Fitting a nanobody to a RadC-like JAB domain

The surface this nanobody covers is centred on one helix of its target, a RadC-like JAB domain-containing protein from Bacteroidota. The helix mixes polar and hydrophobic side chains, and neighbouring loops and strands extend the site on either side.

Target sequence: MTASQTASQFKVTEVELVYRNKVHPSERVRINKSEIAYQVLKSTWNENRIGLVEEFKILLLDLRNNCLGISEIASGGMTMVSVDPALIYATALKAKANKIILAHNHPTAHLDPSEADIDLTNKLAQGGEILGLKVVEHIILSSHGYYSMADHGWIP

Starting nanobody: QVQLQESGGGLVQAGGSLRLSCAASGSIVSRAVMGWYRQAPGKQRELVAHSTPGGSTYYADSVKGRFTISRDNAKNTVYLQMNSLKPEDTAVYYCNAVVQDSSGQFKLYWGQGTQVTVSS

The predicted pose of the binder on its target:
Amino acid sequence: MTASQTASQFKVTEVELVYRNKVHPSERVRINKSEIAYQVLKSTWNENRIGLVEEFKILLLDLRNNCLGISEIASGGMTMVSVDPALIYATALKAKANKIILAHNHPTAHLDPSEADIDLTNKLAQGGEILGLKVVEHIILSSHGYYSMADHGWIP
Amino acid sequence: QVQLQESGGGLVQAGGSLRLSCAASGSIVSRAVMGWYRQAPGKQRELVAHSTPGGSTYYADSVKGRFTISRDNAKNTVYLQMNSLKPEDTAVYYCNAVVQDSSGQFKLYWGQGTQVTVSS
Repeated sequence: MTASQTASQFKVTEVELVYRNKVHPSERVRINKSEIAYQVLKSTWNENRIGLVEEFKILLLDLRNNCLGISEIASGGMTMVSVDPALIYATALKAKANKIILAHNHPTAHLDPSEADIDLTNKLAQGGEILGLKVVEHIILSSHGYYSMADHGWIP
Repeated sequence: QVQLQESGGGLVQAGGSLRLSCAASGSIVSRAVMGWYRQAPGKQRELVAHSTPGGSTYYADSVKGRFTISRDNAKNTVYLQMNSLKPEDTAVYYCNAVVQDSSGQFKLYWGQGTQVTVSS
């Protein structure tokens, strides 16, 4: 405890968004294909939980497709997680990203995008265009495979 | 620092088999997602297979049932067994490794490639 903790008549709530860029530029991964995105995402997914828990993550890219980072956006049970677009955009803008790759797993291993997945992708792509943040991909993962929404023409 | 070296490529008749090896100079195979990619002349590099530290595998549809990826953590080596080879499998095959360190940094290593040529 410090001697100055009681400094004012009222306290102002502070909001902090944190991006810790510890990546050396020469070591950045270039993610210019769905297959590389999938490989990177698999390196971060817990293999013991991919069949149990639905998680939603984003990869943050610059204009040259260099990976600036990954952010976990939501985690839930066996049901569809609720994804907050404002959190995605705030995270991407703070990281100075130009492009976003969306990713989530299907615990049931059915890789086809749901209607909700398609709607969310369209909503995020539309909002991203206004903000200079291009949604370039949505990877759906399971224990043994993936589905690229970009490769199947779902990215507007 | 970490270097990946492929071997085992060559010329083979259609229907034949080859086993590719990828040896890493560092002890990364046990903790990396190891992959095999290929690039045919005039085409983009494509994922063929990958293997996770936990033993999960992925195969491109064009090679399922014919190719098998495996790893030997003690030898720091990953393999691609290629059976029932077809002329369309002709390509330079590249091994790669993706690992995320404790700071969250992704590291991507590529090998130099090994030529596989399948004659009809």

Numbering runs sequentially along each chain, with no antibody scheme. All structures and effects on binding here come from computation, not experiment.

At the start, the binder's Val33, Tyr37 and Asn96 hydrogen-bond to Gln39 on the target helix. CDR2 lies against target Tyr38, Lys42 and Glu47, while CDR3 reaches a largely hydrophobic patch around target Val40. Each variant is compared with the parent sequence, the best design up to that point.

The first variant is G54T. Binder Gly54, in CDR2, only grazes target Glu47. The change is classed as affinity-reducing in the prediction, and the parent sequence stays. No reliable bound structure emerges. A branched threonine may restrict a loop that glycine leaves flexible, but the contacts offer no explanation.

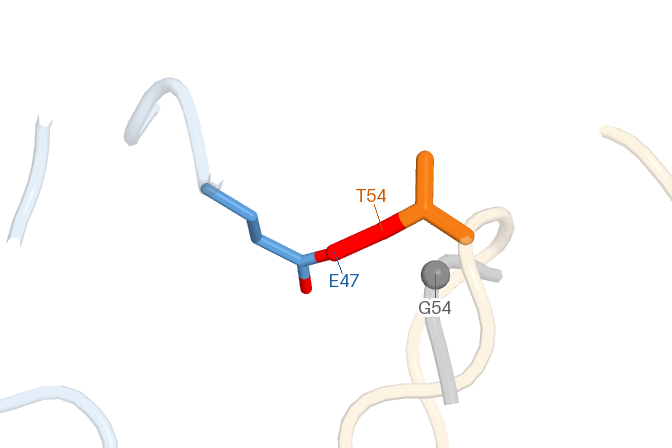
G54T beside target Glu47, with the old side chain gray, the new one orange and target residues blue. Throughout, dashed lines are the polar contacts of just the one model drawn; the description keeps to bonds found in a majority of the models.

G54T+V99Y pairs the same change with one at CDR3 Val99, which has no consistent target contact. This variant is predicted to perform far better than the parent sequence, and it becomes the new parent. Thr54 just reaches target Glu47 and Tyr99 brushes target Ser43. Binder Val33 gains packing on target Lys42 and binder His50 on target Gln39, while binder Gln105 loses target Glu27. Since G54T alone scores worse, Tyr99 makes the difference, at least alongside Thr54. Its contact is so light that the benefit may be indirect, perhaps through the shape of CDR3.

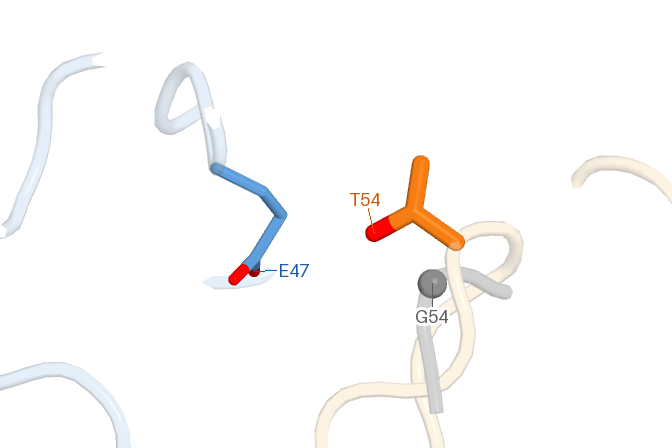
G54T shown with target Glu47.

N96V+Q105A alters two CDR3 residues: Asn96 hydrogen-bonds to target Gln39, and Gln105 rests against target Val23. The pair likely makes a much looser binder and is dropped. The model finds no dependable placement. Valine's side chain cannot hydrogen-bond and alanine has little reach, so either change could be responsible.

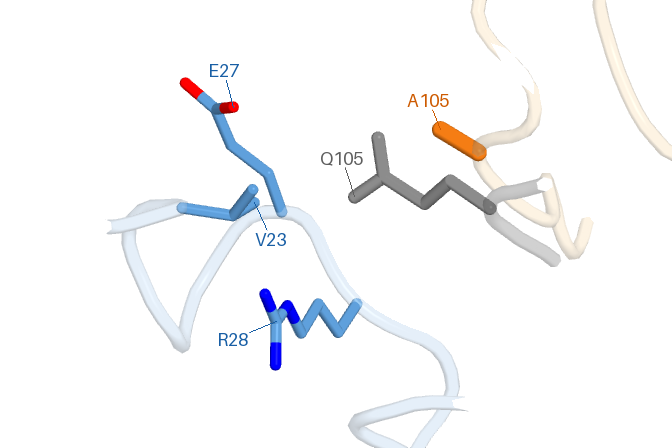
Q105A overlaid on the parent's pose, with target Val23, Glu27 and Arg28.

In S56I+Q100L, CDR2 Ser56 starts out hydrogen-bonded to the backbone of target Ser143, and CDR3 Gln100 lies against target Thr44. With these changes, the complex is predicted to form far less readily, so the parent sequence is kept. The binding geometry is uncertain. Both changes put hydrocarbon next to polar target groups, a plausible cost that cannot be divided between them.

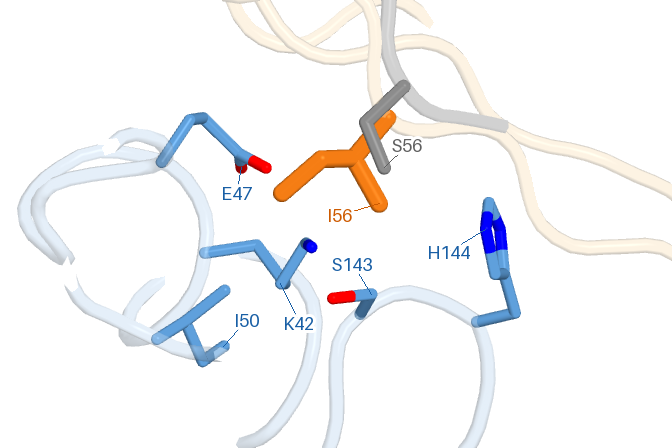
S56I overlaid on the parent's pose, with target Lys42, Glu47, Ile50, Ser143 and His144.

M34Q changes CDR1 Met34, which has only marginal contact with target Gln39. With it installed, the binder is expected to prove about equivalent, and the change is not adopted. Gln34 is just as marginal, and binder His50 loses its packing on target Gln39. This position usually faces into the nanobody fold, which may be why a new amide gains nothing at the interface.

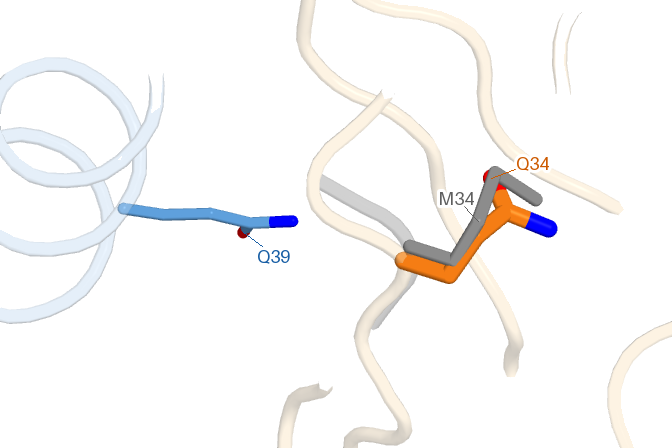
M34Q shown with target Gln39.

F106V changes the CDR3 phenylalanine that sits against target Val29, Val40, Thr44, Cys67 and Ile70. Under this change, predicted affinity moves sharply downward, and Phe106 stays. No convincing complex is modelled. Valine is hydrophobic too, but probably too short to span the patch that the ring covers. As a lone change, it gives direct evidence that this position matters.

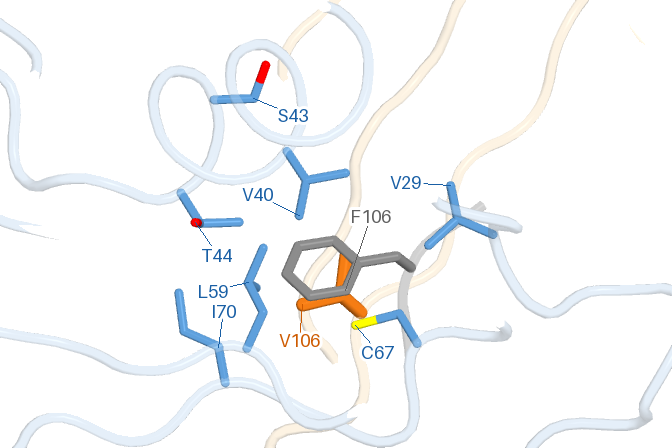
F106V amid target Val29, Val40, Ser43, Thr44, Leu59, Cys67 and Ile70.

S56R+Y99R replaces binder Ser56, the partner of the target Ser143 backbone, and binder Tyr99, which brushes target Ser43. The prediction classes the pair as strongly affinity-reducing, and neither change is kept. The binder has no well-defined position. Two long cations near a surface bearing target Lys42 may be unwelcome, and the variant also gives up the serine hydroxyl and the helpful tyrosine.

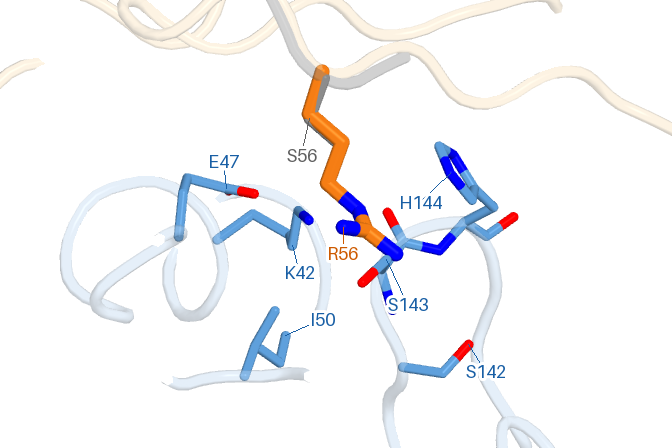
S56R overlaid on the parent's pose, with target Lys42, Glu47, Ile50, Ser142, Ser143 and His144.

T54Q+N96S lengthens binder Thr54, which grazes target Glu47, and shortens binder Asn96, which bonds to target Gln39. In the model it performs far worse than the parent sequence, which is retained. Yet Gln54 packs against target Glu47, Ser96 still bonds to target Gln39, and binder Gln105 regains target Glu27. The losses lie elsewhere: binder Tyr37 and Trp110 both come off target Ile36, and binder His50 no longer packs on target Gln39. One or both changes may shift the binder on the helix, so a preserved hydrogen bond need not mean a preserved fit.

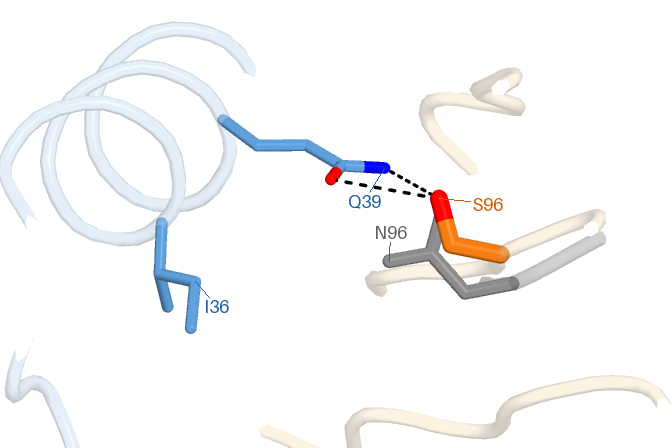
N96S shown with target Ile36 and Gln39.

V33P changes CDR1 Val33, whose backbone hydrogen-bonds to target Gln39 and which nestles against target Gln39, Lys42 and Ser43. Proline likely makes the binder far looser, and Val33 remains. No trustworthy arrangement is found. Proline lacks an amide hydrogen and constrains the backbone, so it could disturb both the bond and the packing.

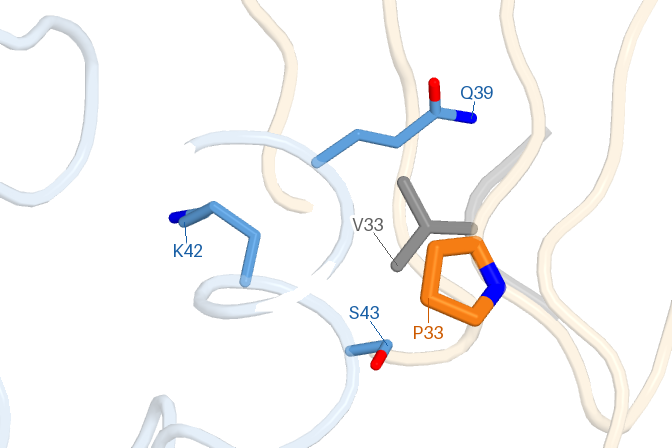
V33P overlaid on the parent's pose, with target Gln39, Lys42 and Ser43.

V33L+S56D enlarges that same binder valine against the helix and puts an acid in place of binder Ser56, beside the target Ser143 backbone. The complex is expected to form much less readily, and the parent sequence stands. Its geometry is unresolved. Leucine may crowd the helix, or aspartate may be repelled by nearby target Glu47; the pair cannot tell us which.

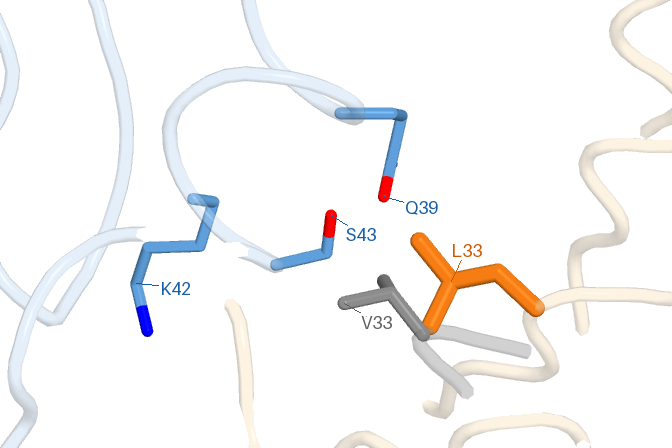
V33L shown with target Gln39, Lys42 and Ser43.

V98I+L108F enlarges two CDR3 residues: Val98 contacts target Gln39 and Val40, and Leu108 contacts target Val29. With both installed, the binder is predicted to be much inferior, and they are discarded. The model cannot settle on a complex. If these contacts are already snug, extra hydrophobic bulk would push the surfaces apart.

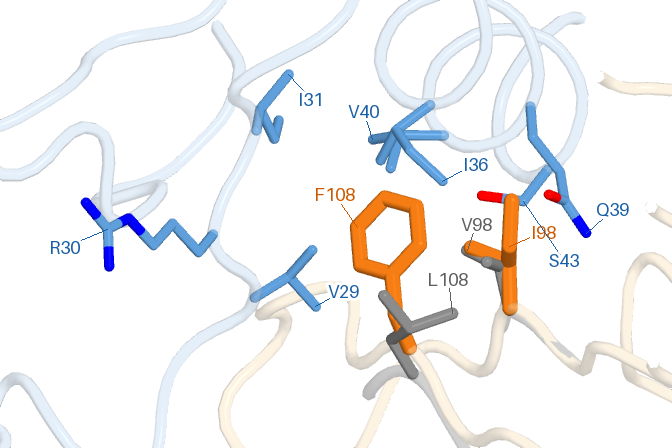
L108F and V98I overlaid on the parent's pose, with target residues including Val29, Ile36, Gln39 and Val40.

T54S+V98I trims binder Thr54, at the edge of target Glu47, and again enlarges binder Val98, over target Gln39 and Val40. Computed affinity falls steeply, leaving the parent sequence in place. Again there is no reliable structure. Ile98 is common to this variant and the previous one, which makes crowding there a reasonable suspicion, although it is never tested alone.

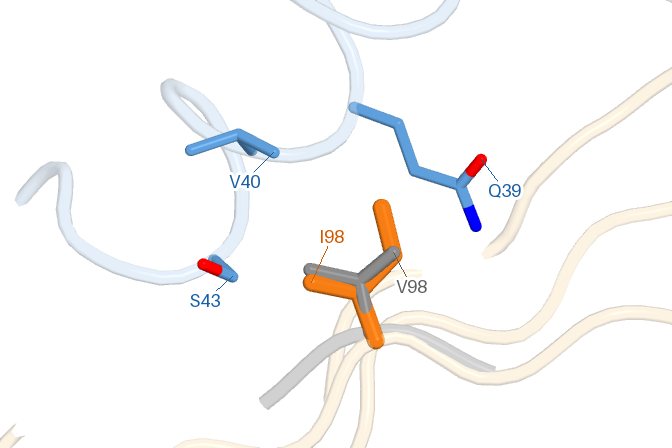
V98I overlaid on the parent's pose, with target Gln39, Val40 and Ser43.

S56T+F106W adds a methyl group to binder Ser56, which bonds to the target Ser143 backbone, and enlarges binder Phe106 on the patch around target Val40 and Ile70. The pair is classed as strongly affinity-reducing by prediction and is set aside. Its placement is uncertain. Together with F106V, this suggests a patch sized for phenylalanine. However, every variant that replaces Ser56 also scores poorly, so Thr56 could equally be the cause.

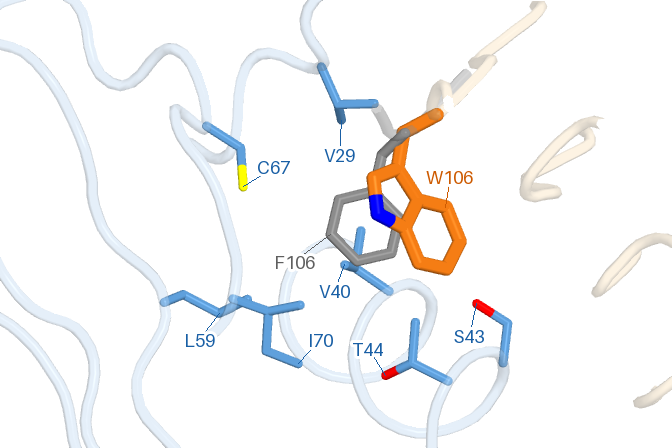
F106W amid target Val29, Val40, Ser43, Thr44, Leu59, Cys67 and Ile70.

T52S removes a methyl group from CDR2 Thr52, which lies against target Glu47. This variant is predicted to perform better than the parent sequence and takes its place. Ser52 gives up that packing and only skims target Lys42, while binder His50 gains a hydrogen bond to target Gln39. The smaller side chain may let CDR2 settle more comfortably on the helix, trading a peripheral contact for a central one.

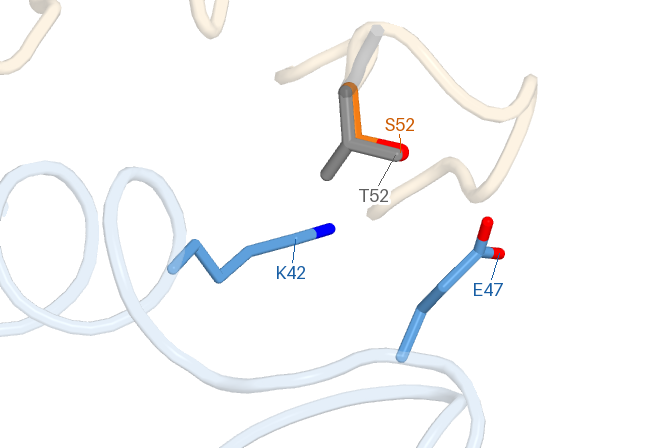
T52S shown with target Lys42 and Glu47.

G35S adds a side chain at CDR1 Gly35, which lies just within reach of target Gln39. It likely makes a far looser binder, and glycine is retained. No credible bound arrangement results. With so many binder residues gathered around target Gln39, there may be no room even for serine.

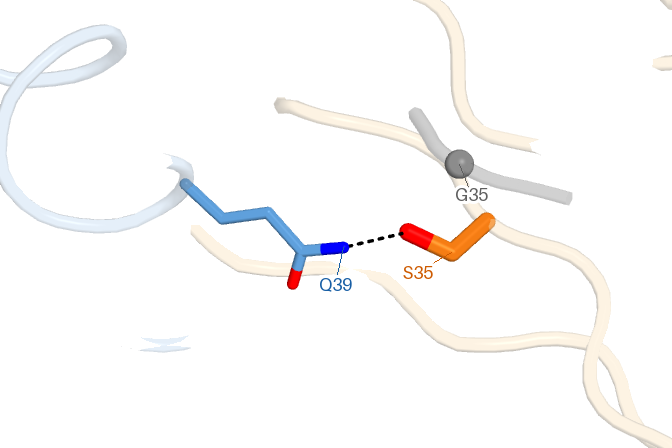
G35S shown with target Gln39.

The best design overall is T52S+G54T+V99Y, predicted to bind far better than the starting nanobody and modelled with a confident interface.

Final sequence: QVQLQESGGGLVQAGGSLRLSCAASGSIVSRAVMGWYRQAPGKQRELVAHSSPTGSTYYADSVKGRFTISRDNAKNTVYLQMNSLKPEDTAVYYCNAVYQDSSGQFKLYWGQGTQVTVSS

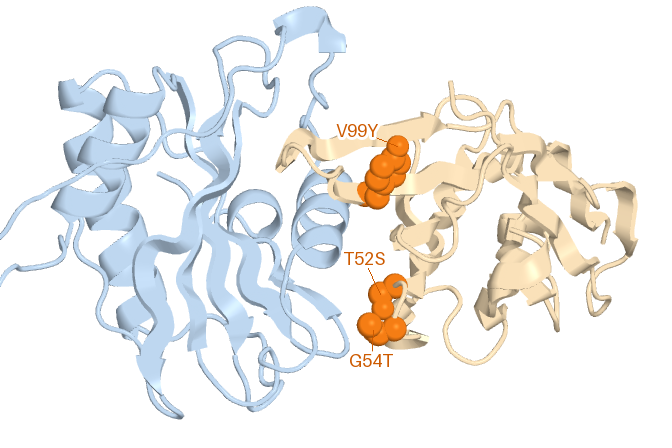
The whole final complex, with the target pale blue, the binder pale orange and the side chains that differ from the start as orange spheres.

The predictions favor a binder built around target Gln39, with hydrogen bonds from the Val33 backbone and from polar side chains at Tyr37, His50 and Asn96. They favor compact binder residues nearby, namely Val33, Gly35 and probably Val98. The target's hydrophobic patch is best served, among the residues tried, by binder Phe106, with Leu108 alongside. Binder Tyr37 and Trp110 cover target Ile36, and binder Tyr58 covers target Tyr38, Gly145 and Tyr146, though none of these binder positions is varied.

At the edges, the models favor small hydroxyl side chains in CDR2: Ser52, probably Ser56, and Thr54, which in the final design hydrogen-bonds to target Glu47. Thr54 is supported only in company with Tyr99, whose benefit appears largely indirect. The clearest things to avoid are proline at binder position 33, serine at 35 and a small side chain at 106. Paired changes also caution, less decisively, against adding bulk at close contacts or replacing polar partners with hydrophobic ones.